The target is peptide deformylase from Chloroflexota: MYELNQRVGEKFLSLLPILEIPHPILRKKAKRVRSITKKELNLAYNMVDTMREAGGIGLAANQVGELWRIIVLQMPDEEESRIYFNPEIIKTSGSREVEEGCLSLPGYRGIVNRSMWIKFQGLDHTDQIVKFEAENLLSQALEHEIDHLNGILYTDHLAEHQQLYSVTQEDEEFDEQSVETTESPASIQID

The starting design is an 82-residue minibinder: MDEELFREFAEALRELAEAVQEGRATPELRRRALRKYKELFRSAEDEEVRAKLRRMLEYERRIGIFEMYAALKFYEYELERR

Modelled complex:
């Protein structure tokens, strides 16, 4: 049987629709996964495929209409995706401003406050407890995705005096100025 | 694909992504990354390569620099598995 889930001849599970703000499910709290069976694993694998096809580095189940505490991520320096069930942030330290966007609010970005460091706990796809400390992009991504499981959007964390801004306005140099006239200095003073 | 141009783009994008992560990105870093992207794109004759590059820019438009950089790294991993 050929599944409607197949896309390009690779093994793909069904791609899931990504819900966008202001969909009410994005504000609901997800429930804990009680056991990791094939059903939960298939959902997680579909989420990985959905995240990668959409170009995200993280995705929470709420964003695909599933109210289970499941997140997936893939950092730029990692070859494999991360899958976590019942993820928790045990401890945080510090605060800094970072730029974020979200698959559930395409075309916008904002400067938000995030922890500098977190201690994380959850279950991996083999039902083993994993604990680790995270900083930088991984810390930021974990906080972002776990917030989704609690119905919290990154726009709730906008830094003081910051507002959402349109990617179109910010990205004009990448998009509409392909024949760049405001060049970087011909400063070939390269280090 | 021109491997030198690819490497130059990858380095420019990596530098920009790190600067954004650290709150020190500048217009100059963004312009450099864009220039290297355009040079690589213009040199690419393979439609598969061109499609990958277009998707990288689309991800940046939809979400951000980290997503563009991640797409680049995933493509590098893909190429290494050949």
């Amino acid at each position: 049987m050929y599944e409607l889930n197949q896309r390009v001849g690779e093994k793909f599970l069904s791609l899931l629709p990504i819900l966008e703000i202001p969909h009410p499910i994005l504000r609901k709290k997800a429930k804990r996964v009680r056991s990791i069976t094939k059903k939960e694993l298939n959902l997680a694998y579909n989420m990985v495929d959905t995240m990668r096809e959409a170009g995200g580095i993280g995705l929470a189940a709420n964003q695909v209409g599933e109210l289970w505490r499941i997140i997936v991520l893939q950092m730029p320096d990692e070859e494999e995706s991360r899958i976590y069930f019942n993820p928790e942030i045990i401890k945080t330290s510090g605060s800094r401003e970072v730029e974020e966007g979200c698959l559930s609010l395409p075309g916008y970005r904002g400067i938000v406050n995030r922890s500098m460091w977190i201690k994380f706990q959850g279950l991996d796809h083999t039902d083993q407890i994993v604990k680790f400390e995270a900083e930088n992009l991984l810390s930021q991504a974990l906080e972002h995705e776990i917030d989704h499981l609690n119905g919290i959007l990154y726009t709730d964390h906008l830094a003081e005096h910051q507002q959402l801004y349109s990617v179109t306005q910010e990205d004009e140099e990448f998009d509409e100025q392909s024949v760049e006239t405001t060049e970087s200095p011909a400063s070939i003073q390269i280090d | 694909m021109d491997e030198e141009l690819f490497r130059e783009f990858a380095e420019a994008l990596r530098e920009l992504a790190e600067a954004v992560q650290e709150g020190r990105a500048t217009p100059e870093l963004r312009r450099r990354a864009l220039r290297k992207y355009k040079e690589l794109f213009r040199s690419a004759e393979d439609e598969e390569v061109r499609a990958k590059l277009r998707r990288m820019l689309e991800y940046e438009r939809r979400i951000g620099i980290f997503e563009m950089y991640a797409a680049l790294k995933f493509y590098e991993y893909e190429l290494e598995r050949r």

The site is mostly loops. Binder helices 3 and 4 meet the target's E53–I57 stretch and its Q74–E79 and G101–R109 loops, while helix 1 reaches target R96, E99 and L137. All structures and outcomes here are computed predictions, and real binding may differ.

## Trial 1: F74R

Binder F74, in helix 4, rests against target Q74. The F74R variant is predicted to gain a great deal of affinity and becomes the current lead. The arginine lies against target R52, and binder K38 picks up a contact with target E173. Two nearby positive charges would normally repel, so the contacts do not readily explain the gain.

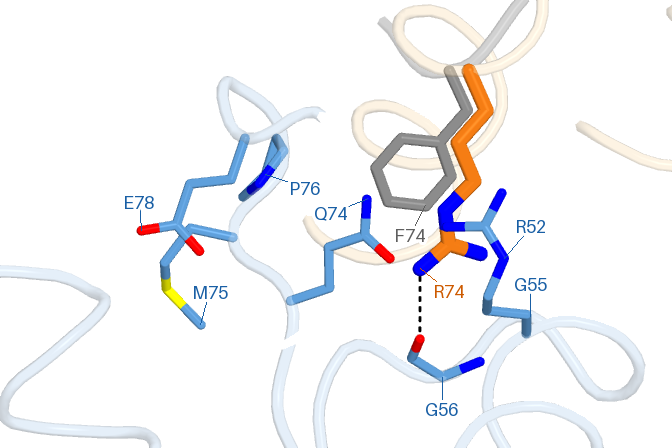
F74R, with the old side chain gray, the new one orange, and target residues including R52, Q74 and P76 blue. In every panel, a dashed line is a polar contact in that particular model; only those that persist from model to model count as bonds in the text.

## Trial 2: I63Q

Binder I63, in helix 3, nestles against target G101, C102 and L103. Think of I63Q as a major downgrade to predicted binding. Glutamine keeps only L103, and binder K38 and E67 lose touch with target E173 and I57, respectively. A polar amide probably suits this patch less well than a branched hydrocarbon.

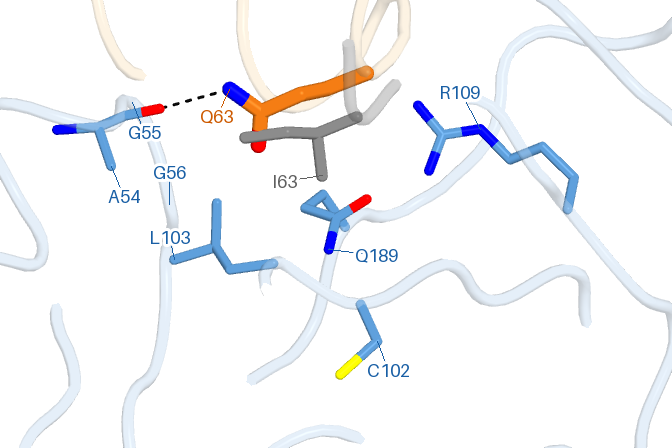
I63Q with target C102, L103 and R109.

## Trial 3: Y59W/A70V

Binder Y59, in helix 3, hydrogen-bonds to the backbone of target E53 and covers A54 and G55; A70, in helix 4, touches target P76. The thing to know about Y59W/A70V is that it greatly weakens the modelled interaction. No reliable bound arrangement emerges. Either larger side chain could crowd the interface, but their effects cannot be separated.

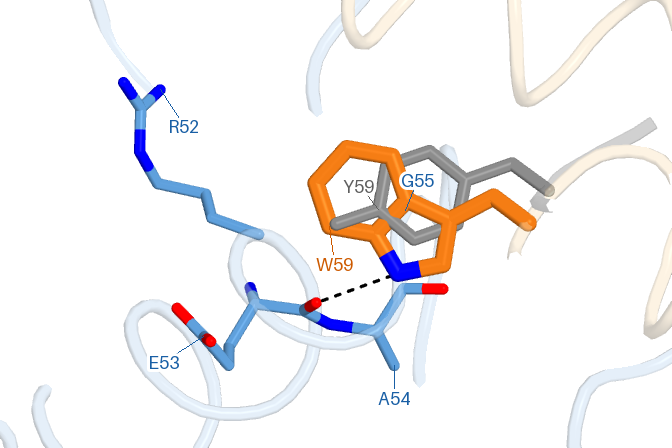
Y59W with target R52, E53, A54 and G55.

## Trial 4: E60H

Binder E60, in helix 3, holds target R109 through a salt bridge and a backbone hydrogen bond. The E60H variant is expected to keep about the affinity of the current lead and is not adopted. In a shifted pose, histidine retains the backbone bond, adds a hydrogen bond to R109 and touches target F174, while binder K38 leaves target E173. The new contacts may offset the lost salt bridge.

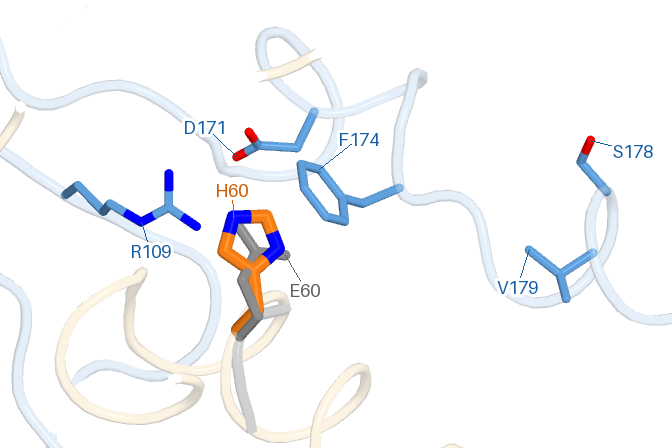
E60H with target R109, D171 and F174.

## Trial 5: I65Y/R74W

In binder helix 4, I65 has no consistent partner and R74 lies against target R52. Think of I65Y/R74W as a severe downgrade to computed binding. The binder can no longer be placed with confidence. Losing the arginine or adding aromatic bulk at either position could be responsible.

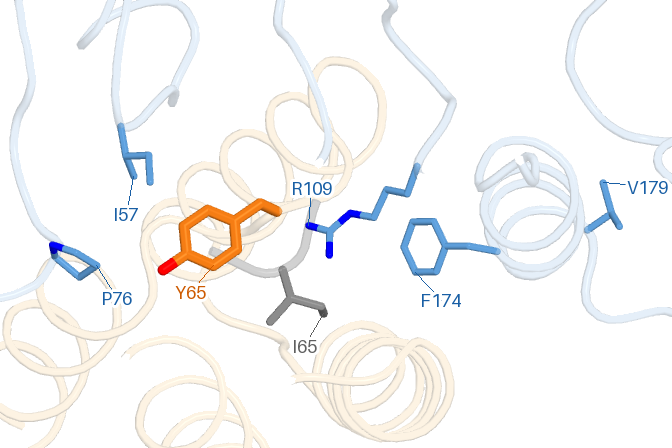
I65Y with target I57, P76, R109 and F174.

## Trial 6: E67V

Binder E67, in helix 4, runs along target G55, G56 and I57. The thing to know about E67V is that it sharply weakens the predicted interaction. The binding mode becomes uncertain. Valine may be too short to follow this loop, and it is also less favorable in a helix.

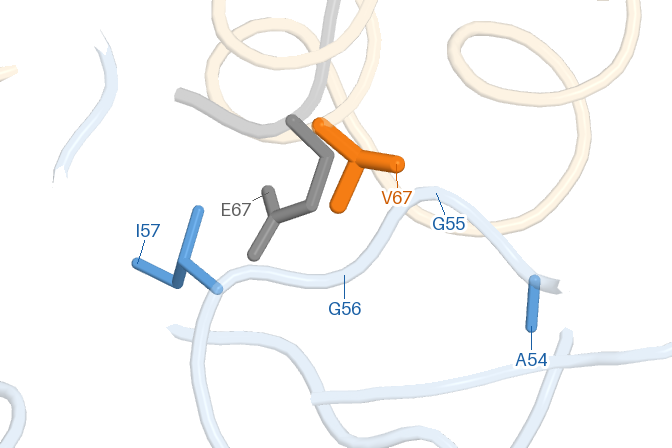
E67V with target G55, G56 and I57.

## Trial 7: R31K

Binder R31, in helix 2, makes no lasting contact with the target. The R31K variant is predicted to roughly match the affinity of the current lead, which stays unchanged. Lysine finds no regular partner either, and preserving the charge probably makes the swap easy to tolerate.

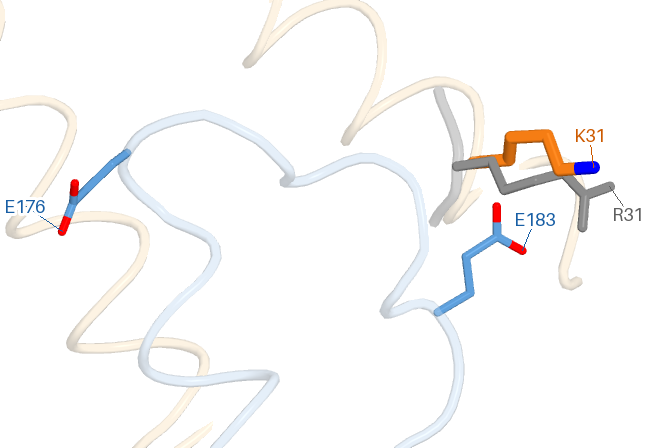
R31K with target E176 and E183.

## Trial 8: G64E

Binder G64, linking helices 3 and 4, just grazes target R109. Think of G64E as a large downgrade to expected binding. No dependable complex is predicted, despite the prospect of pairing glutamate with R109. The turn may need glycine's backbone freedom or lack room for a side chain.

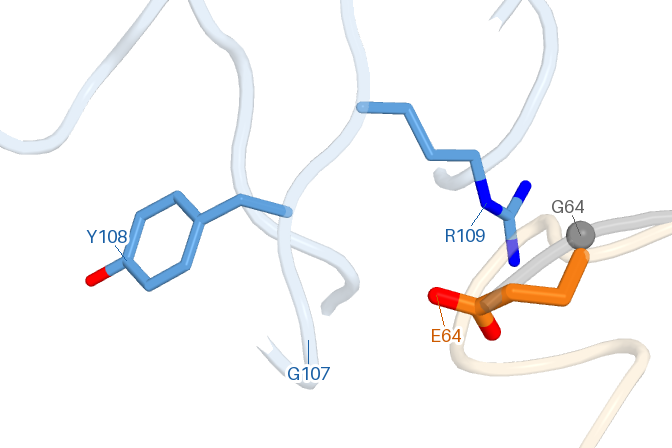
G64E laid onto the earlier design's pose, with target G107, Y108 and R109.

## Trial 9: A70E

The methyl group of binder A70 sits against target P76. The thing to know about A70E is that it severely weakens the computed interaction. The binder's placement is left unresolved. A snug, nonpolar contact with little spare room would fit both this result and that of Y59W/A70V.

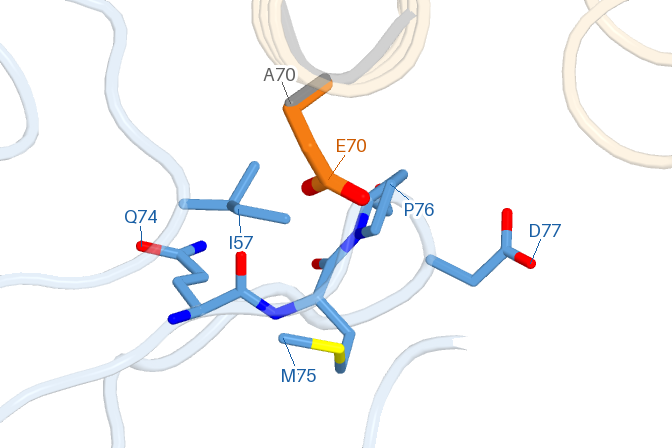
A70E overlaid on the earlier design's pose, with target I57, P76 and D77.

## Trial 10: Y69K

Binder Y69, in helix 4, also leans on target P76. The Y69K variant is predicted to lose much of its affinity. There is no trustworthy pose to inspect. Aromatic rings pack well against proline, and a flexible, charged lysine probably cannot supply that flat surface.

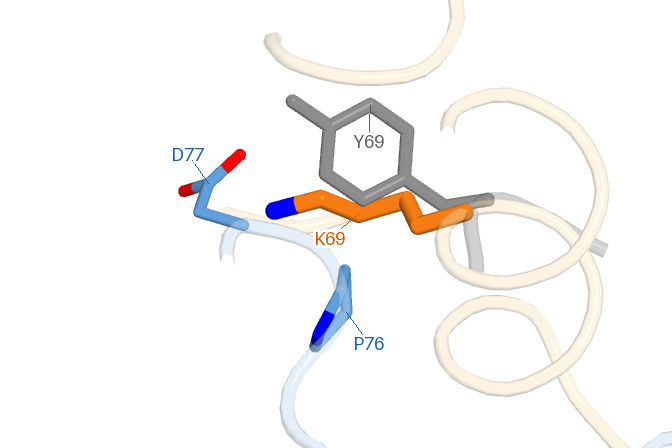
Y69K laid onto the earlier design's pose, with target P76 and D77.

## Trial 11: G64Y

Tyrosine replaces binder G64, the loop residue that brushes target R109. Think of G64Y as a steep downgrade to modelled binding. The prediction settles on no clear complex. That side chains as different as glutamate and tyrosine fare alike suggests a need for glycine's size or flexibility.

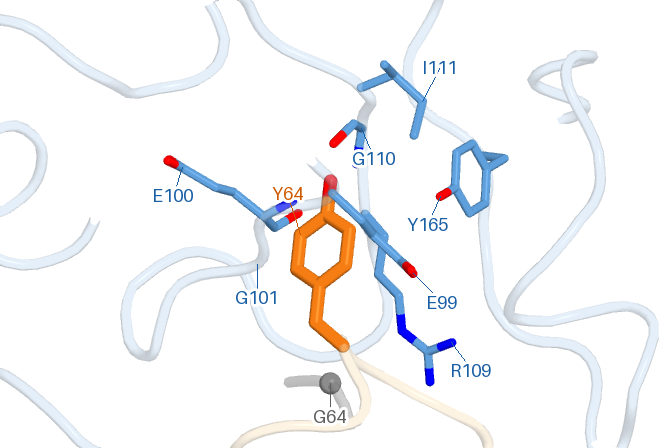
G64Y overlaid on the earlier design's pose, with target E99, G101 and R109.

## Trial 12: V20A

Binder V20, in helix 1, contacts E99 on a target strand. The thing to know about V20A is that it strengthens the predicted interaction, making V20A/F74R the current lead. The pose shifts, alanine only skims target V98, and binder K38 loses target E173. Less hydrophobic bulk beside an acidic residue may let the binder settle more comfortably.

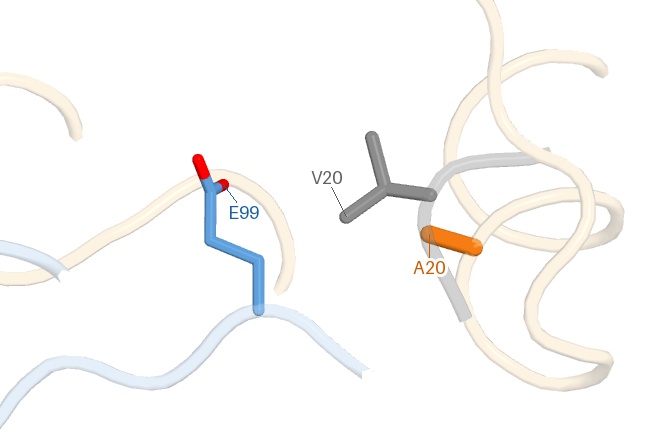
V20A with target E99.

## Trial 13: Y59K

Binder Y59 lies over target A54 and G55 and hydrogen-bonds to the E53 backbone. The Y59K variant is expected to suffer a large loss of affinity. Lysine still reaches A54 and G55 but drops the hydrogen bond, and binder R55 loses both its salt bridge and its hydrogen bond to E53. Tyrosine seems to hold this small network together.

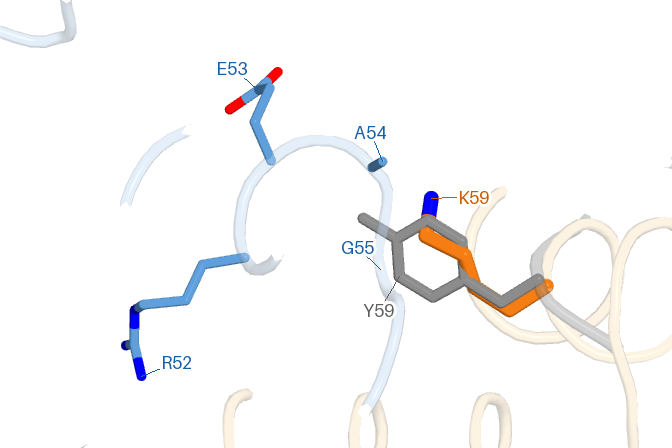
Y59K with target E53, A54 and G55.

## Trial 14: Y69N

Asparagine replaces the ring of binder Y69, which rests on target P76. Think of Y69N as a major downgrade to predicted binding. No convincing bound geometry remains. Short and polar, asparagine probably covers the proline no better than lysine does.

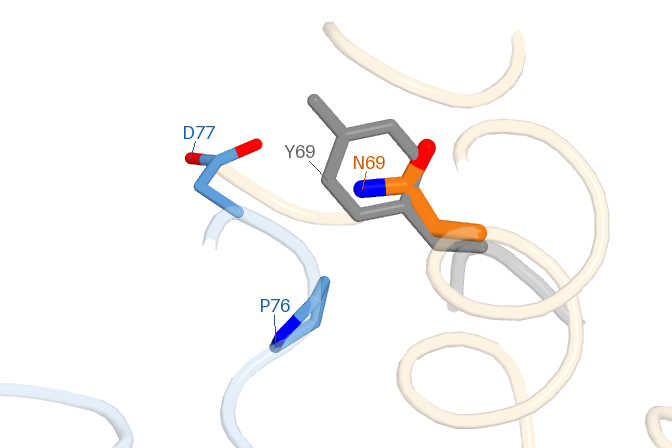
Y69N laid onto the earlier design's pose, with target P76 and D77.

## Trial 15: R62I

Binder R62, in helix 3, lies against target P106 and shares a backbone-to-backbone hydrogen bond with target G107. The thing to know about R62I is that it greatly weakens the modelled interaction. The binder's position becomes unreliable. Isoleucine branches close to the main chain and may disturb the geometry that bond requires.

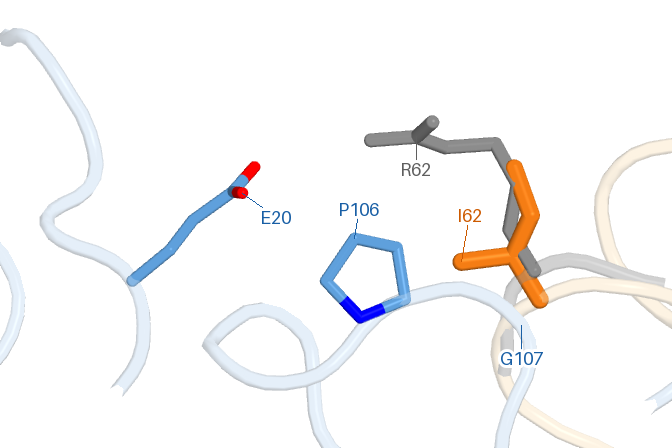
R62I overlaid on the earlier design's pose, with target P106 and G107.

## Trial 16: R30T

Binder R30, in helix 2, forms a salt bridge with target E99 while sitting near the like charge of target R109. The R30T variant is predicted to lose affinity heavily. Threonine makes no stable contact, the pose moves, and binder K73 loses its salt bridge to target D77. Arginine's reach to E99 apparently outweighs any repulsion from R109.

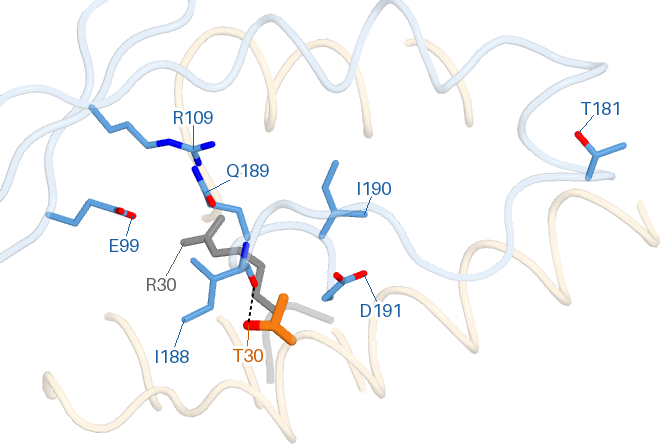
R30T with target E99 and R109.

## Trial 17: E60Y/Y77R

Binder E60 makes a salt bridge and a backbone hydrogen bond with target R109; Y77, in helix 4, touches target E79. Think of E60Y/Y77R as an upgrade to computed binding, and both mutations join the current lead.

Y60 keeps the backbone bond and lies against R109. R77 still touches E79 and adds hydrogen bonds to the backbone of target P76 and E78. Binder I63 gains a backbone hydrogen bond to R109, and binder R74 no longer has its charge near target R52. Arginine plausibly suits the acidic loop, and an aromatic ring may suit R109, but neither mutation can be credited alone.

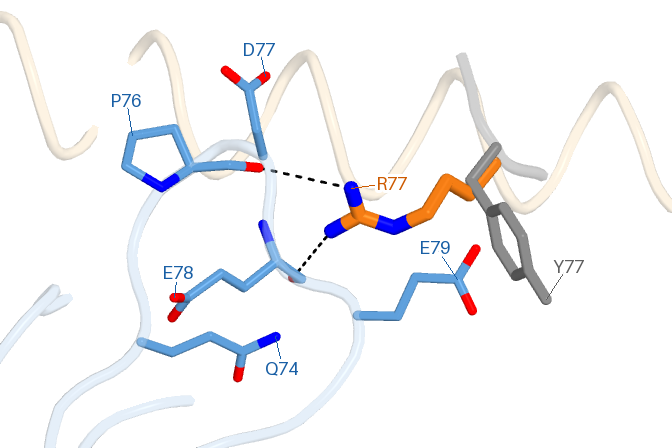
Y77R with target P76, D77, E78 and E79.

## Trial 18: Y69M

In the current lead, binder Y69 still sits against target P76. The thing to know about Y69M is that it weakens the predicted interaction. Methionine makes only glancing contact with the proline. The loss is milder than with lysine or asparagine in earlier backgrounds, suggesting that a nonpolar chain partly substitutes for the ring.

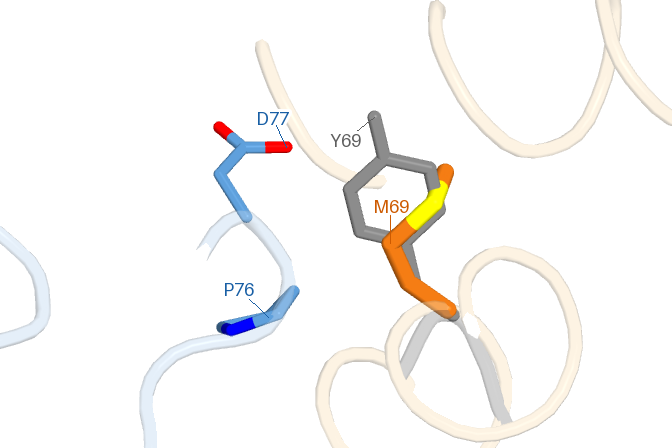
Y69M with target P76 and D77.

## What this target wants

The best design is V20A/E60Y/F74R/Y77R, predicted to bind far better than the start, with a confidently modelled interface: MDEELFREFAEALRELAEAAQEGRATPELRRRALRKYKELFRSAEDEEVRAKLRRMLEYYRRIGIFEMYAALKRYERELERR

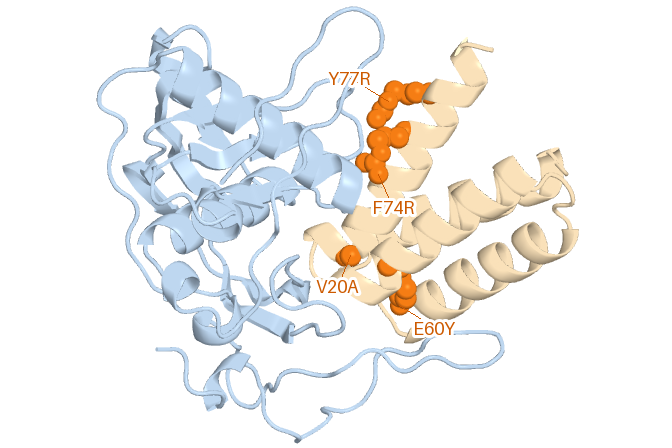
The final complex, with the target pale blue, the binder pale orange and the side chains of V20A/E60Y/F74R/Y77R as orange spheres.

The predictions favor an interface carried by binder helices 3 and 4. In helix 3, that means tyrosine at 59 for the target's E53 backbone, arginine at 62 beside target P106 and G107, and hydrophobic I63 against target G101–L103. Glycine at 64 makes the turn. In helix 4, E67 follows target G55–I57, while an aromatic ring at 69 and a small side chain at 70 meet target P76.

Around this core, the predictions favor binder R30 for target E99, alanine at 20 and arginine at 74, though the last preference is unexplained. Binder Y60 and R77 are favored as a pair, facing target R109 and the acidic D77–E79 loop. Histidine at 60 and lysine at 31 appear tolerated.

They argue against adding a side chain at binder position 64, enlarging 70, removing the ring at 59 or 69, making 63 polar, or replacing the long charged residues at 30, 62 and 67 with shorter branched ones.